# A nanobody against a toxin from *Aquimarina mytili*

The nanobody covers a mostly helical surface of an *Aquimarina mytili* toxin, where hydrophobic side chains lie among charged ones beside an N-terminal strand. All structures and outcomes here are computed predictions, untested by experiment.

Target sequence: MVGSYKLTDNAREDIDDLFEDGKYKFGHIQAIDYLIGLDELLETLAQSPTIGRYRNEIKQGLLSYPYQAHIVFYRIRDNQVVILRILYGGMDLPRRMK

Starting nanobody: QVQLQESGGGLVQAGGSLRLSCAASGRTSSALGMGWFRQAPGKEREFVTAINYTGSRINYADSVKGRFTISRDNAKNTAYLQMNSLKPEDTAVYYCAGRRLGTSRSSDDYDYWGQGTQVTVSS

Predicted structure:
Amino acid sequence: MVGSYKLTDNAREDIDDLFEDGKYKFGHIQAIDYLIGLDELLETLAQSPTIGRYRNEIKQGLLSYPYQAHIVFYRIRDNQVVILRILYGGMDLPRRMK
Amino acid sequence: QVQLQESGGGLVQAGGSLRLSCAASGRTSSALGMGWFRQAPGKEREFVTAINYTGSRINYADSVKGRFTISRDNAKNTAYLQMNSLKPEDTAVYYCAGRRLGTSRSSDDYDYWGQGTQVTVSS
Repeated sequence: MVGSYKLTDNAREDIDDLFEDGKYKFGHIQAIDYLIGLDELLETLAQSPTIGRYRNEIKQGLLSYPYQAHIVFYRIRDNQVVILRILYGGMDLPRRMK
Repeated sequence: QVQLQESGGGLVQAGGSLRLSCAASGRTSSALGMGWFRQAPGKEREFVTAINYTGSRINYADSVKGRFTISRDNAKNTAYLQMNSLKPEDTAVYYCAGRRLGTSRSSDDYDYWGQGTQVTVSS
């Protein structure tokens, strides 16, 4: 069964942070465009959840998929995609996900 | 942070029309998917419709398809619900809801809620 994606509280905060950072660095138009592309990717993950890379070395059942400067971390639960984090690629990603 | 304010509710005869508005304000309020839910006395809150930020994805509950239309004006940071061909069973408190980016049929997936506006459809 395919539906829209869910966001955890942490993922919502990650989106707010990347939006504010994008506005500061690149301006409002570019920040909005980034979010539009992110939403389209998240919907694609909801429709085709197994296109991500399995990251069981970090946590059992974890998947990741790159989006521009960020990496989307998610899991599949009850045939639904749950977005866990959206982290900047320069971070200590394994530690942030534990 | 994000605040949602509904307006436009009221009393209307069956077959009539109403237009609800939901104005969003606060930081990051322009990047919201917006939804409408309703709750009649003695019933659970139910999904009515939702629209993502760009308007490219719109969902309707089967009970309102063809009669209700959701739209948005991003310059005003406002979503609208045009309700036509109203029936007494549409009587409820209508709540505007917001979430990051996309849509959902589940009220649990929305983070921001208005206080609700009463719609009463008399026969």

Numbering runs sequentially along each chain and follows no antibody scheme. Mutations are made in the nanobody, and each design is compared with the reference, the best design so far.

## R57F and G102P

Arg57 in CDR2 forms salt bridges with target Asp39 and Glu43, while the Gly102 backbone in CDR3 hydrogen-bonds to target Tyr5. Predicted affinity falls far below the starting design's, and no reliable pose emerges. Phenylalanine lacks charge and proline lacks a backbone NH; either loss could matter.

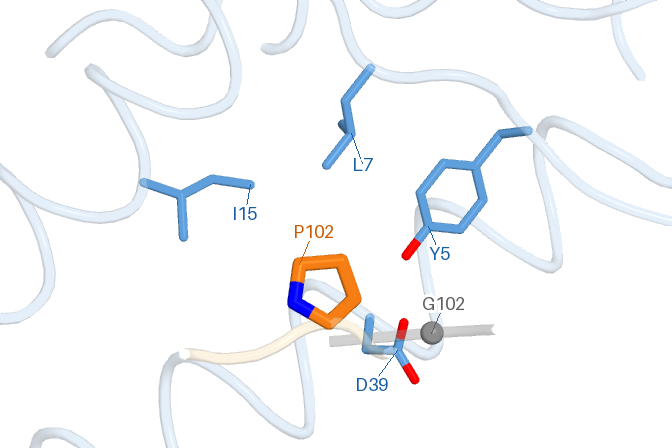
G102P near target Tyr5 and Asp39, with the old side chain gray, the new one orange and target residues blue. The close-ups each come from a single predicted structure, whose polar contacts are dashed; the description keeps to bonds found in a majority of the models.

## N52S

Asn52 in CDR2 only grazes target Asp39. According to the model, N52S probably lowers affinity. The pose becomes uncertain, perhaps because serine is too short to reach the carboxylate.

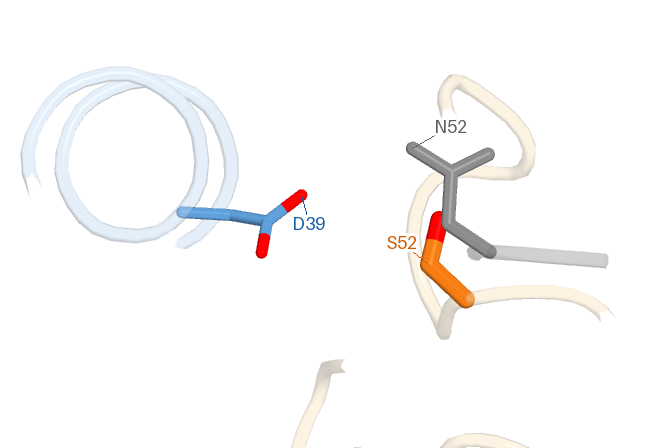
N52S beside target Asp39.

## R57M and T103H

Arg57 pairs with the target's acids, and the Thr103 backbone in CDR3 hydrogen-bonds to target Ser4. The change is predicted to hurt binding. No dependable pose results; lost charge is again a suspect, though histidine may contribute.

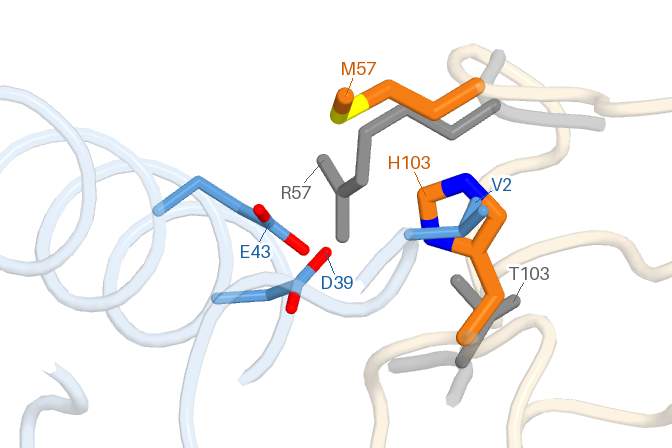
R57M and T103H with target Val2, Asp39 and Glu43.

## D109N

Asp109 in CDR3 rests against target Lys6. Computed affinity declines from the reference. The pose is unresolved, but since asparagine nearly preserves the shape, the negative charge probably matters.

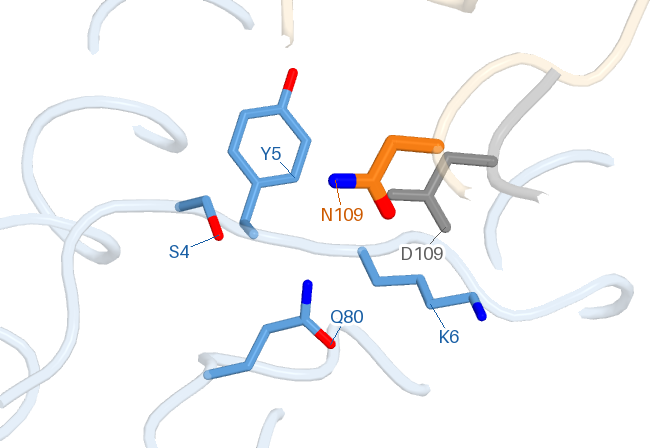
D109N near target Ser4, Tyr5 and Lys6.

## L101I and D109L

Leu101 in CDR3 lies against target Leu35, Leu38 and Asp39, and Asp109 against target Lys6. The model suggests that the pair weakens binding. It finds no clear pose, and removing the charge at 109 may again be responsible.

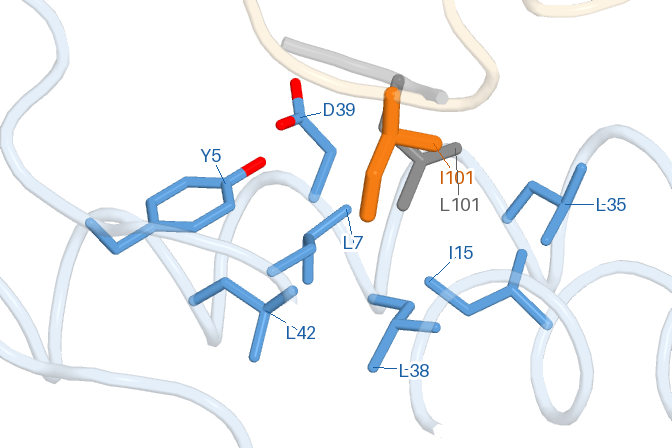
L101I among target Ile15, Leu35, Leu38 and Asp39.

## T54I and L101T

Thr54 in CDR2 touches target Ile36, while Leu101 occupies the hydrophobic patch around target Leu35. These mutations are expected to impair binding. The pose is doubtful; a small, polar threonine may cover that patch poorly, though its effect is not isolated.

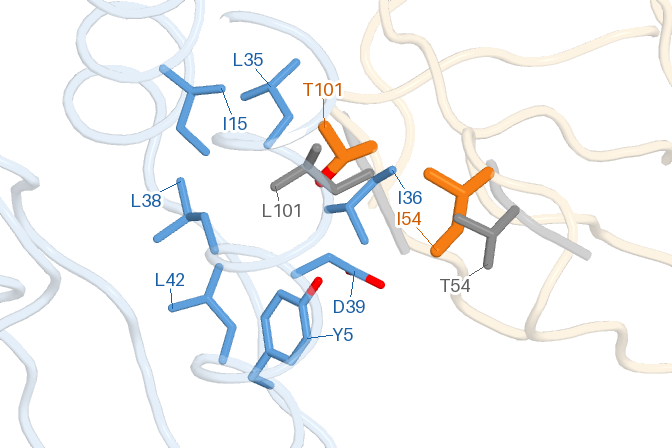
L101T and T54I with target Leu35, Ile36 and Leu38.

## L101Y and G102K

Leu101 contacts the target helix, and Gly102 bonds to the target strand. Predicted affinity drops steeply. With no trustworthy pose, crowding by either larger side chain is only a conjecture.

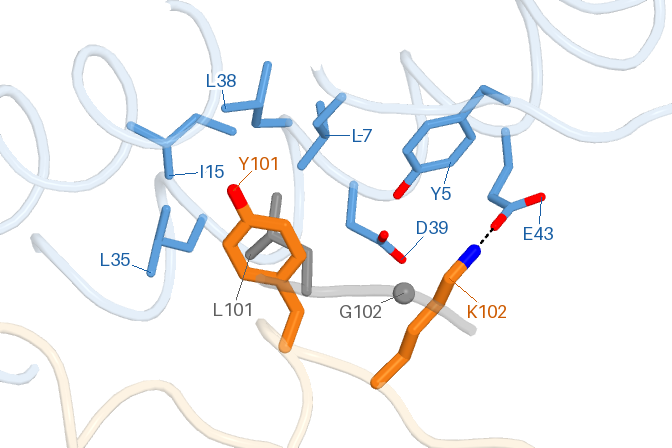
L101Y and G102K near target Tyr5, Leu35 and Asp39.

## Y53S and T54P

Tyr53 and Thr54 in CDR2 meet target Ile32 and Ile36, respectively. In the model, the pair probably reduces affinity. The nanobody has no settled placement; serine gives up hydrophobic surface, and proline may distort the loop.

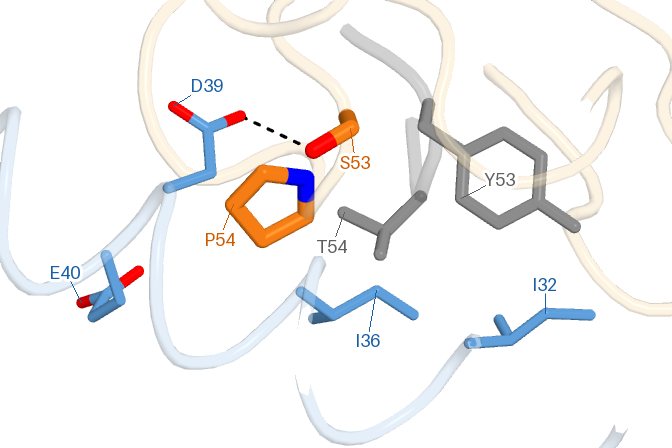
Y53S and T54P near target Ile32 and Ile36.

## L101I and D111P

Leu101 touches target Leu35, Leu38 and Asp39, while Asp111 in CDR3 forms a salt bridge with target Arg12. The change is predicted to help binding, and this design becomes the reference.

The pose shifts. Ile101 meets target Leu35, Ile36 and Asp39, and Pro111 touches Arg12 without a salt bridge. Nanobody Arg100 gains contact with target Phe19 and Leu35, while CDR1 loses packing against target Glu20. Better hydrophobic packing may outweigh the lost charge pair.

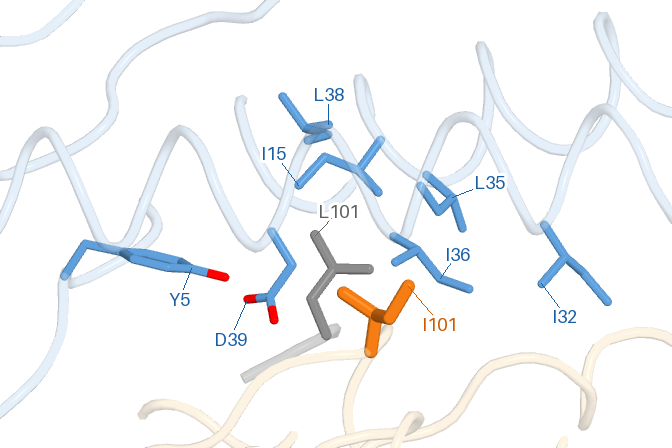
L101I among target Leu35, Ile36, Leu38 and Asp39.

## I101K

Ile101 sits against target Leu35, Ile36 and Asp39. Computed affinity falls sharply. No convincing pose remains, plausibly because a charged side chain suits this largely hydrophobic site poorly, despite the nearby acid.

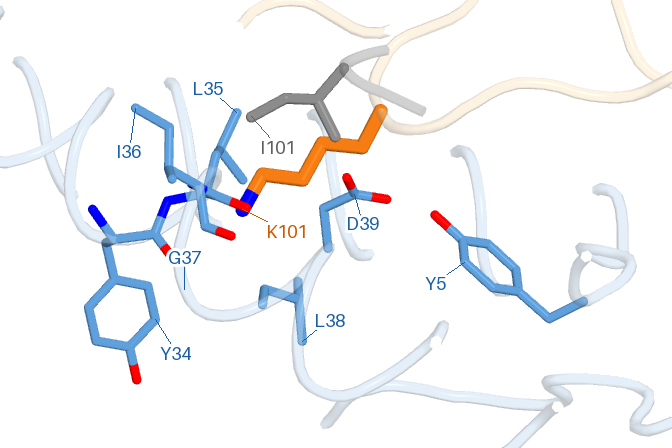
I101K laid onto the earlier design's pose, near target Leu35, Ile36 and Asp39.

## P111D

Pro111 leans on target Arg12. The model indicates that restoring aspartate raises affinity, making this the new reference.

The salt bridge with Arg12 returns, a likely source of the gain. As the pose shifts, nanobody Arg27 pairs with target Glu20, and nanobody Ala31 reaches target Leu35. Only L101I now separates the reference from the start, so that mutation is favorable by itself.

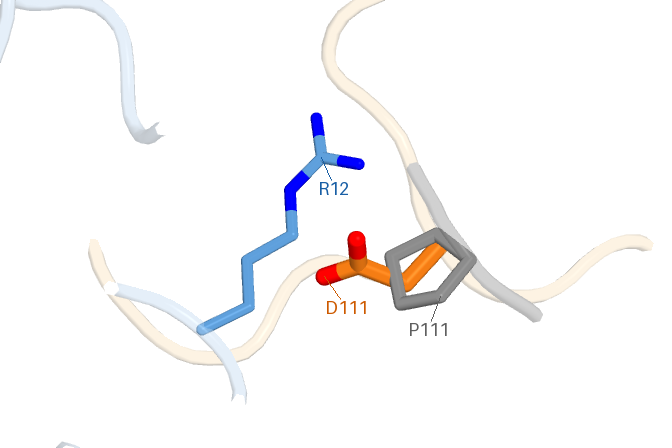
P111D beside target Arg12.

## S30I and I101L

Ser30 in CDR1 touches target Phe19, and Ile101 now contacts target Ile15, Leu35, Leu38 and Asp39. The pair is predicted to hurt binding severely. Leu101 keeps those partners, but Ile30 only brushes target Phe19 and His28, and Ala31 leaves target Leu35. Added bulk may displace CDR1.

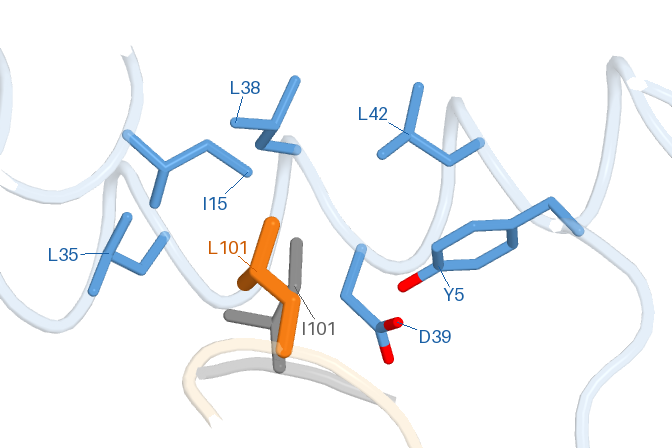
I101L among target Ile15, Leu35, Leu38 and Asp39.

## S30I

Here only Ser30, against target Phe19, is replaced. Predicted affinity is far below the reference. Ile30 turns to target Ile32, the Arg27 salt bridge breaks, and both Ala31 and Ile101 lose target Leu35. A bulky, branched residue seems to fit badly here.

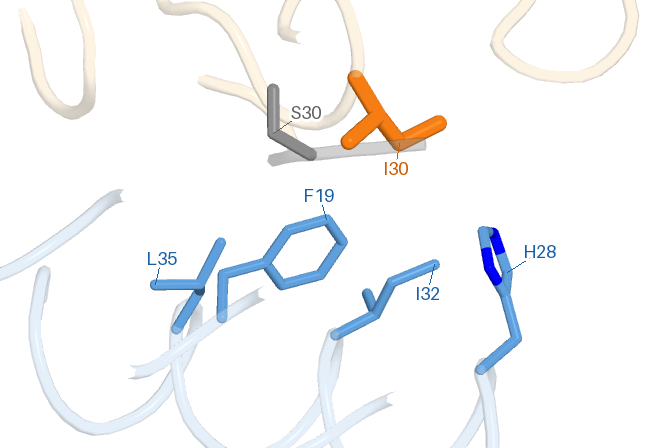
S30I near target Phe19, His28, Ile32 and Leu35.

## I101L and D108E

Ile101 fills the hydrophobic patch, while Asp108 in CDR3 skims target Arg12. The model points to a large loss of affinity. Leu101 keeps the same partners, Glu108 makes no stable contact, and nanobody Arg100 loses its packing on target Arg12. These modest differences do not explain so large a decline.

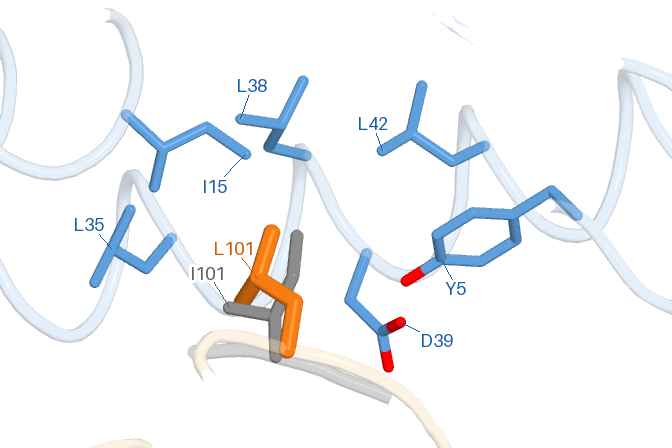
I101L with target Ile15, Leu35, Leu38 and Asp39.

## S30I and D108E

Ser30 meets target Phe19, and Asp108 lies at the edge of target Arg12. The change is expected to weaken binding greatly. Ile30 moves against target His28 and Ile32, Glu108 remains marginal, and Arg100 again loses target Arg12. S30I alone could account for the result.

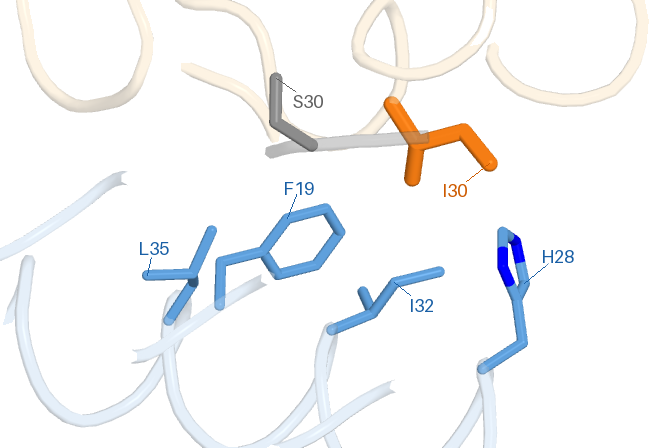
S30I with target Phe19, His28, Ile32 and Leu35.

## A31P and I101L

Ala31 in CDR1 and Ile101 both touch target Leu35. Computed affinity is about unchanged, and the reference stands. Pro31 extends to target Phe19 and Ile32, while Leu101 retains its predecessor's partners. Proline's added packing might offset a cost from leucine.

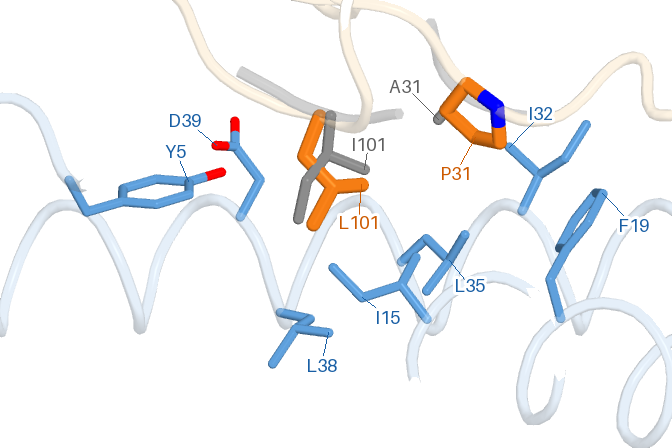
I101L and A31P with target Phe19, Ile32, Leu35 and Leu38.

## S30G and A31M

Ser30 and Ala31 rest on target Phe19 and Leu35, respectively. According to the model, the pair probably boosts affinity, and both mutations enter the reference.

Gly30 makes only faint contacts, and Met31 no lasting ones. In a shifted pose, nanobody Ser29 reaches target Ile32, and nanobody Leu32 meets target Leu35 and Ile36. The Arg27 salt bridge is lost, as is the packing of Tyr53 on target Ile32 and Thr54 on target Ile36. The gain seems to come from repositioning CDR1, though neither mutation is tested alone.

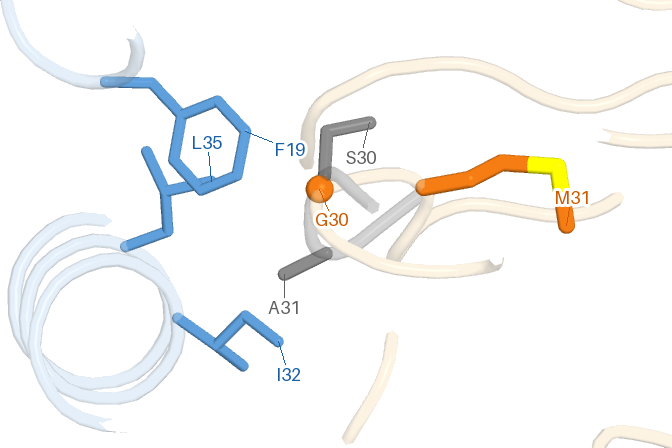
S30G and A31M near target Phe19, Ile32 and Leu35.

## R99Q and R100L

In CDR3, Arg99 lies near the like-charged target Arg12, while Arg100 pairs with target Asp16 and lies on target Phe19 and Leu35. The change is predicted to damage binding heavily.

Gln99 has no steady contact, and Leu100 touches target Ile15, Asp16 and Leu35 without a salt bridge. CDR2 regains some contacts as CDR1 loses some. Losing the charge pair probably outweighs any relief of repulsion, although the mutations are not separated.

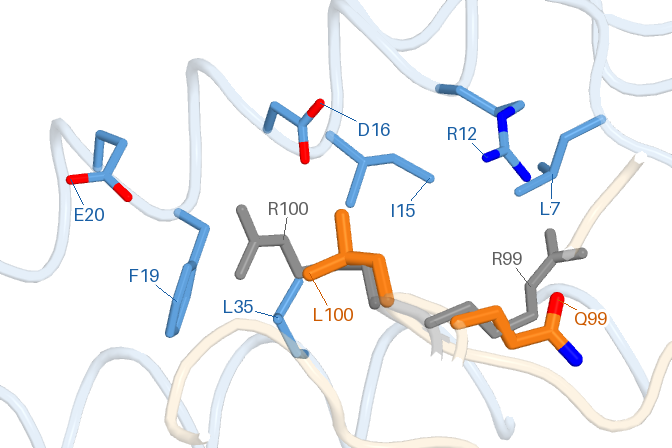
R100L and R99Q near target Arg12, Asp16, Phe19 and Leu35.

## I101L

Ile101 contacts target Ile15, Leu35, Leu38 and Asp39. Predicted affinity declines from the reference. Leu101 misses target Ile15, and nanobody Ser29 loses its packing on target His28. Leucine reaches Ile15 in other designs, so the preference for isoleucine may reflect a subtler difference in shape.

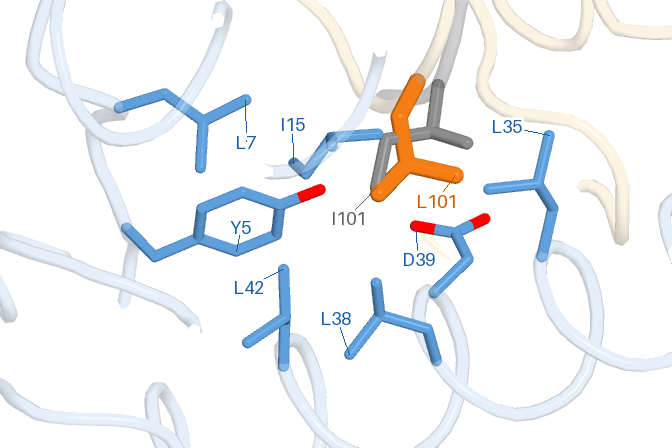
I101L amid target Ile15, Leu35, Leu38 and Asp39.

## What the target wants from a binder

The best design carries S30G, A31M and L101I. Its interface is modelled with confidence, and its predicted binding is far better than the starting nanobody's.

Final sequence: QVQLQESGGGLVQAGGSLRLSCAASGRTSGMLGMGWFRQAPGKEREFVTAINYTGSRINYADSVKGRFTISRDNAKNTAYLQMNSLKPEDTAVYYCAGRRIGTSRSSDDYDYWGQGTQVTVSS

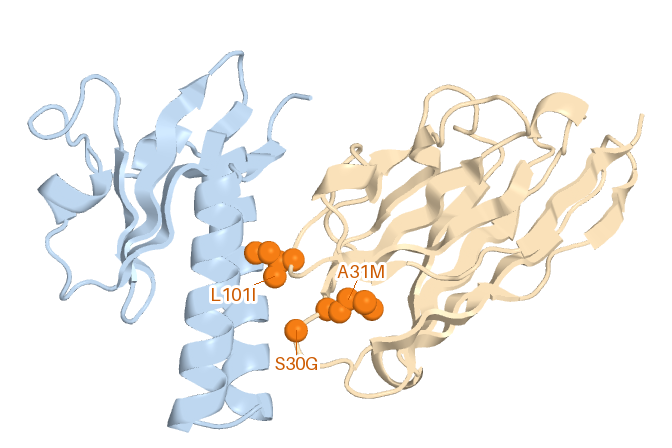
The final complex, with the target pale blue, the nanobody pale orange and side chains that differ from the start as orange spheres.

The predictions favor a hydrophobic center ringed by complementary charges. Isoleucine at nanobody position 101 covers target Ile15, Leu35 and Leu38, while nanobody Leu32 and Tyr53 extend the packing to target Ile36. Around this center, nanobody Arg100 pairs with target Asp16, Arg57 with target Glu43, and Asp109 and Asp111 with target Arg12. Nanobody Asn52 and Ser29 hydrogen-bond to target Asp39 and His28, respectively, and position 30 appears to need a small residue.

The predictions disfavor isoleucine at 30, serine at 52, asparagine at 109, proline at 111, and lysine or, less strongly, leucine at 101. Designs that remove Arg57 or Arg100, replace Gly102 or lengthen Asp108 also fare poorly, though that evidence comes only from paired mutations.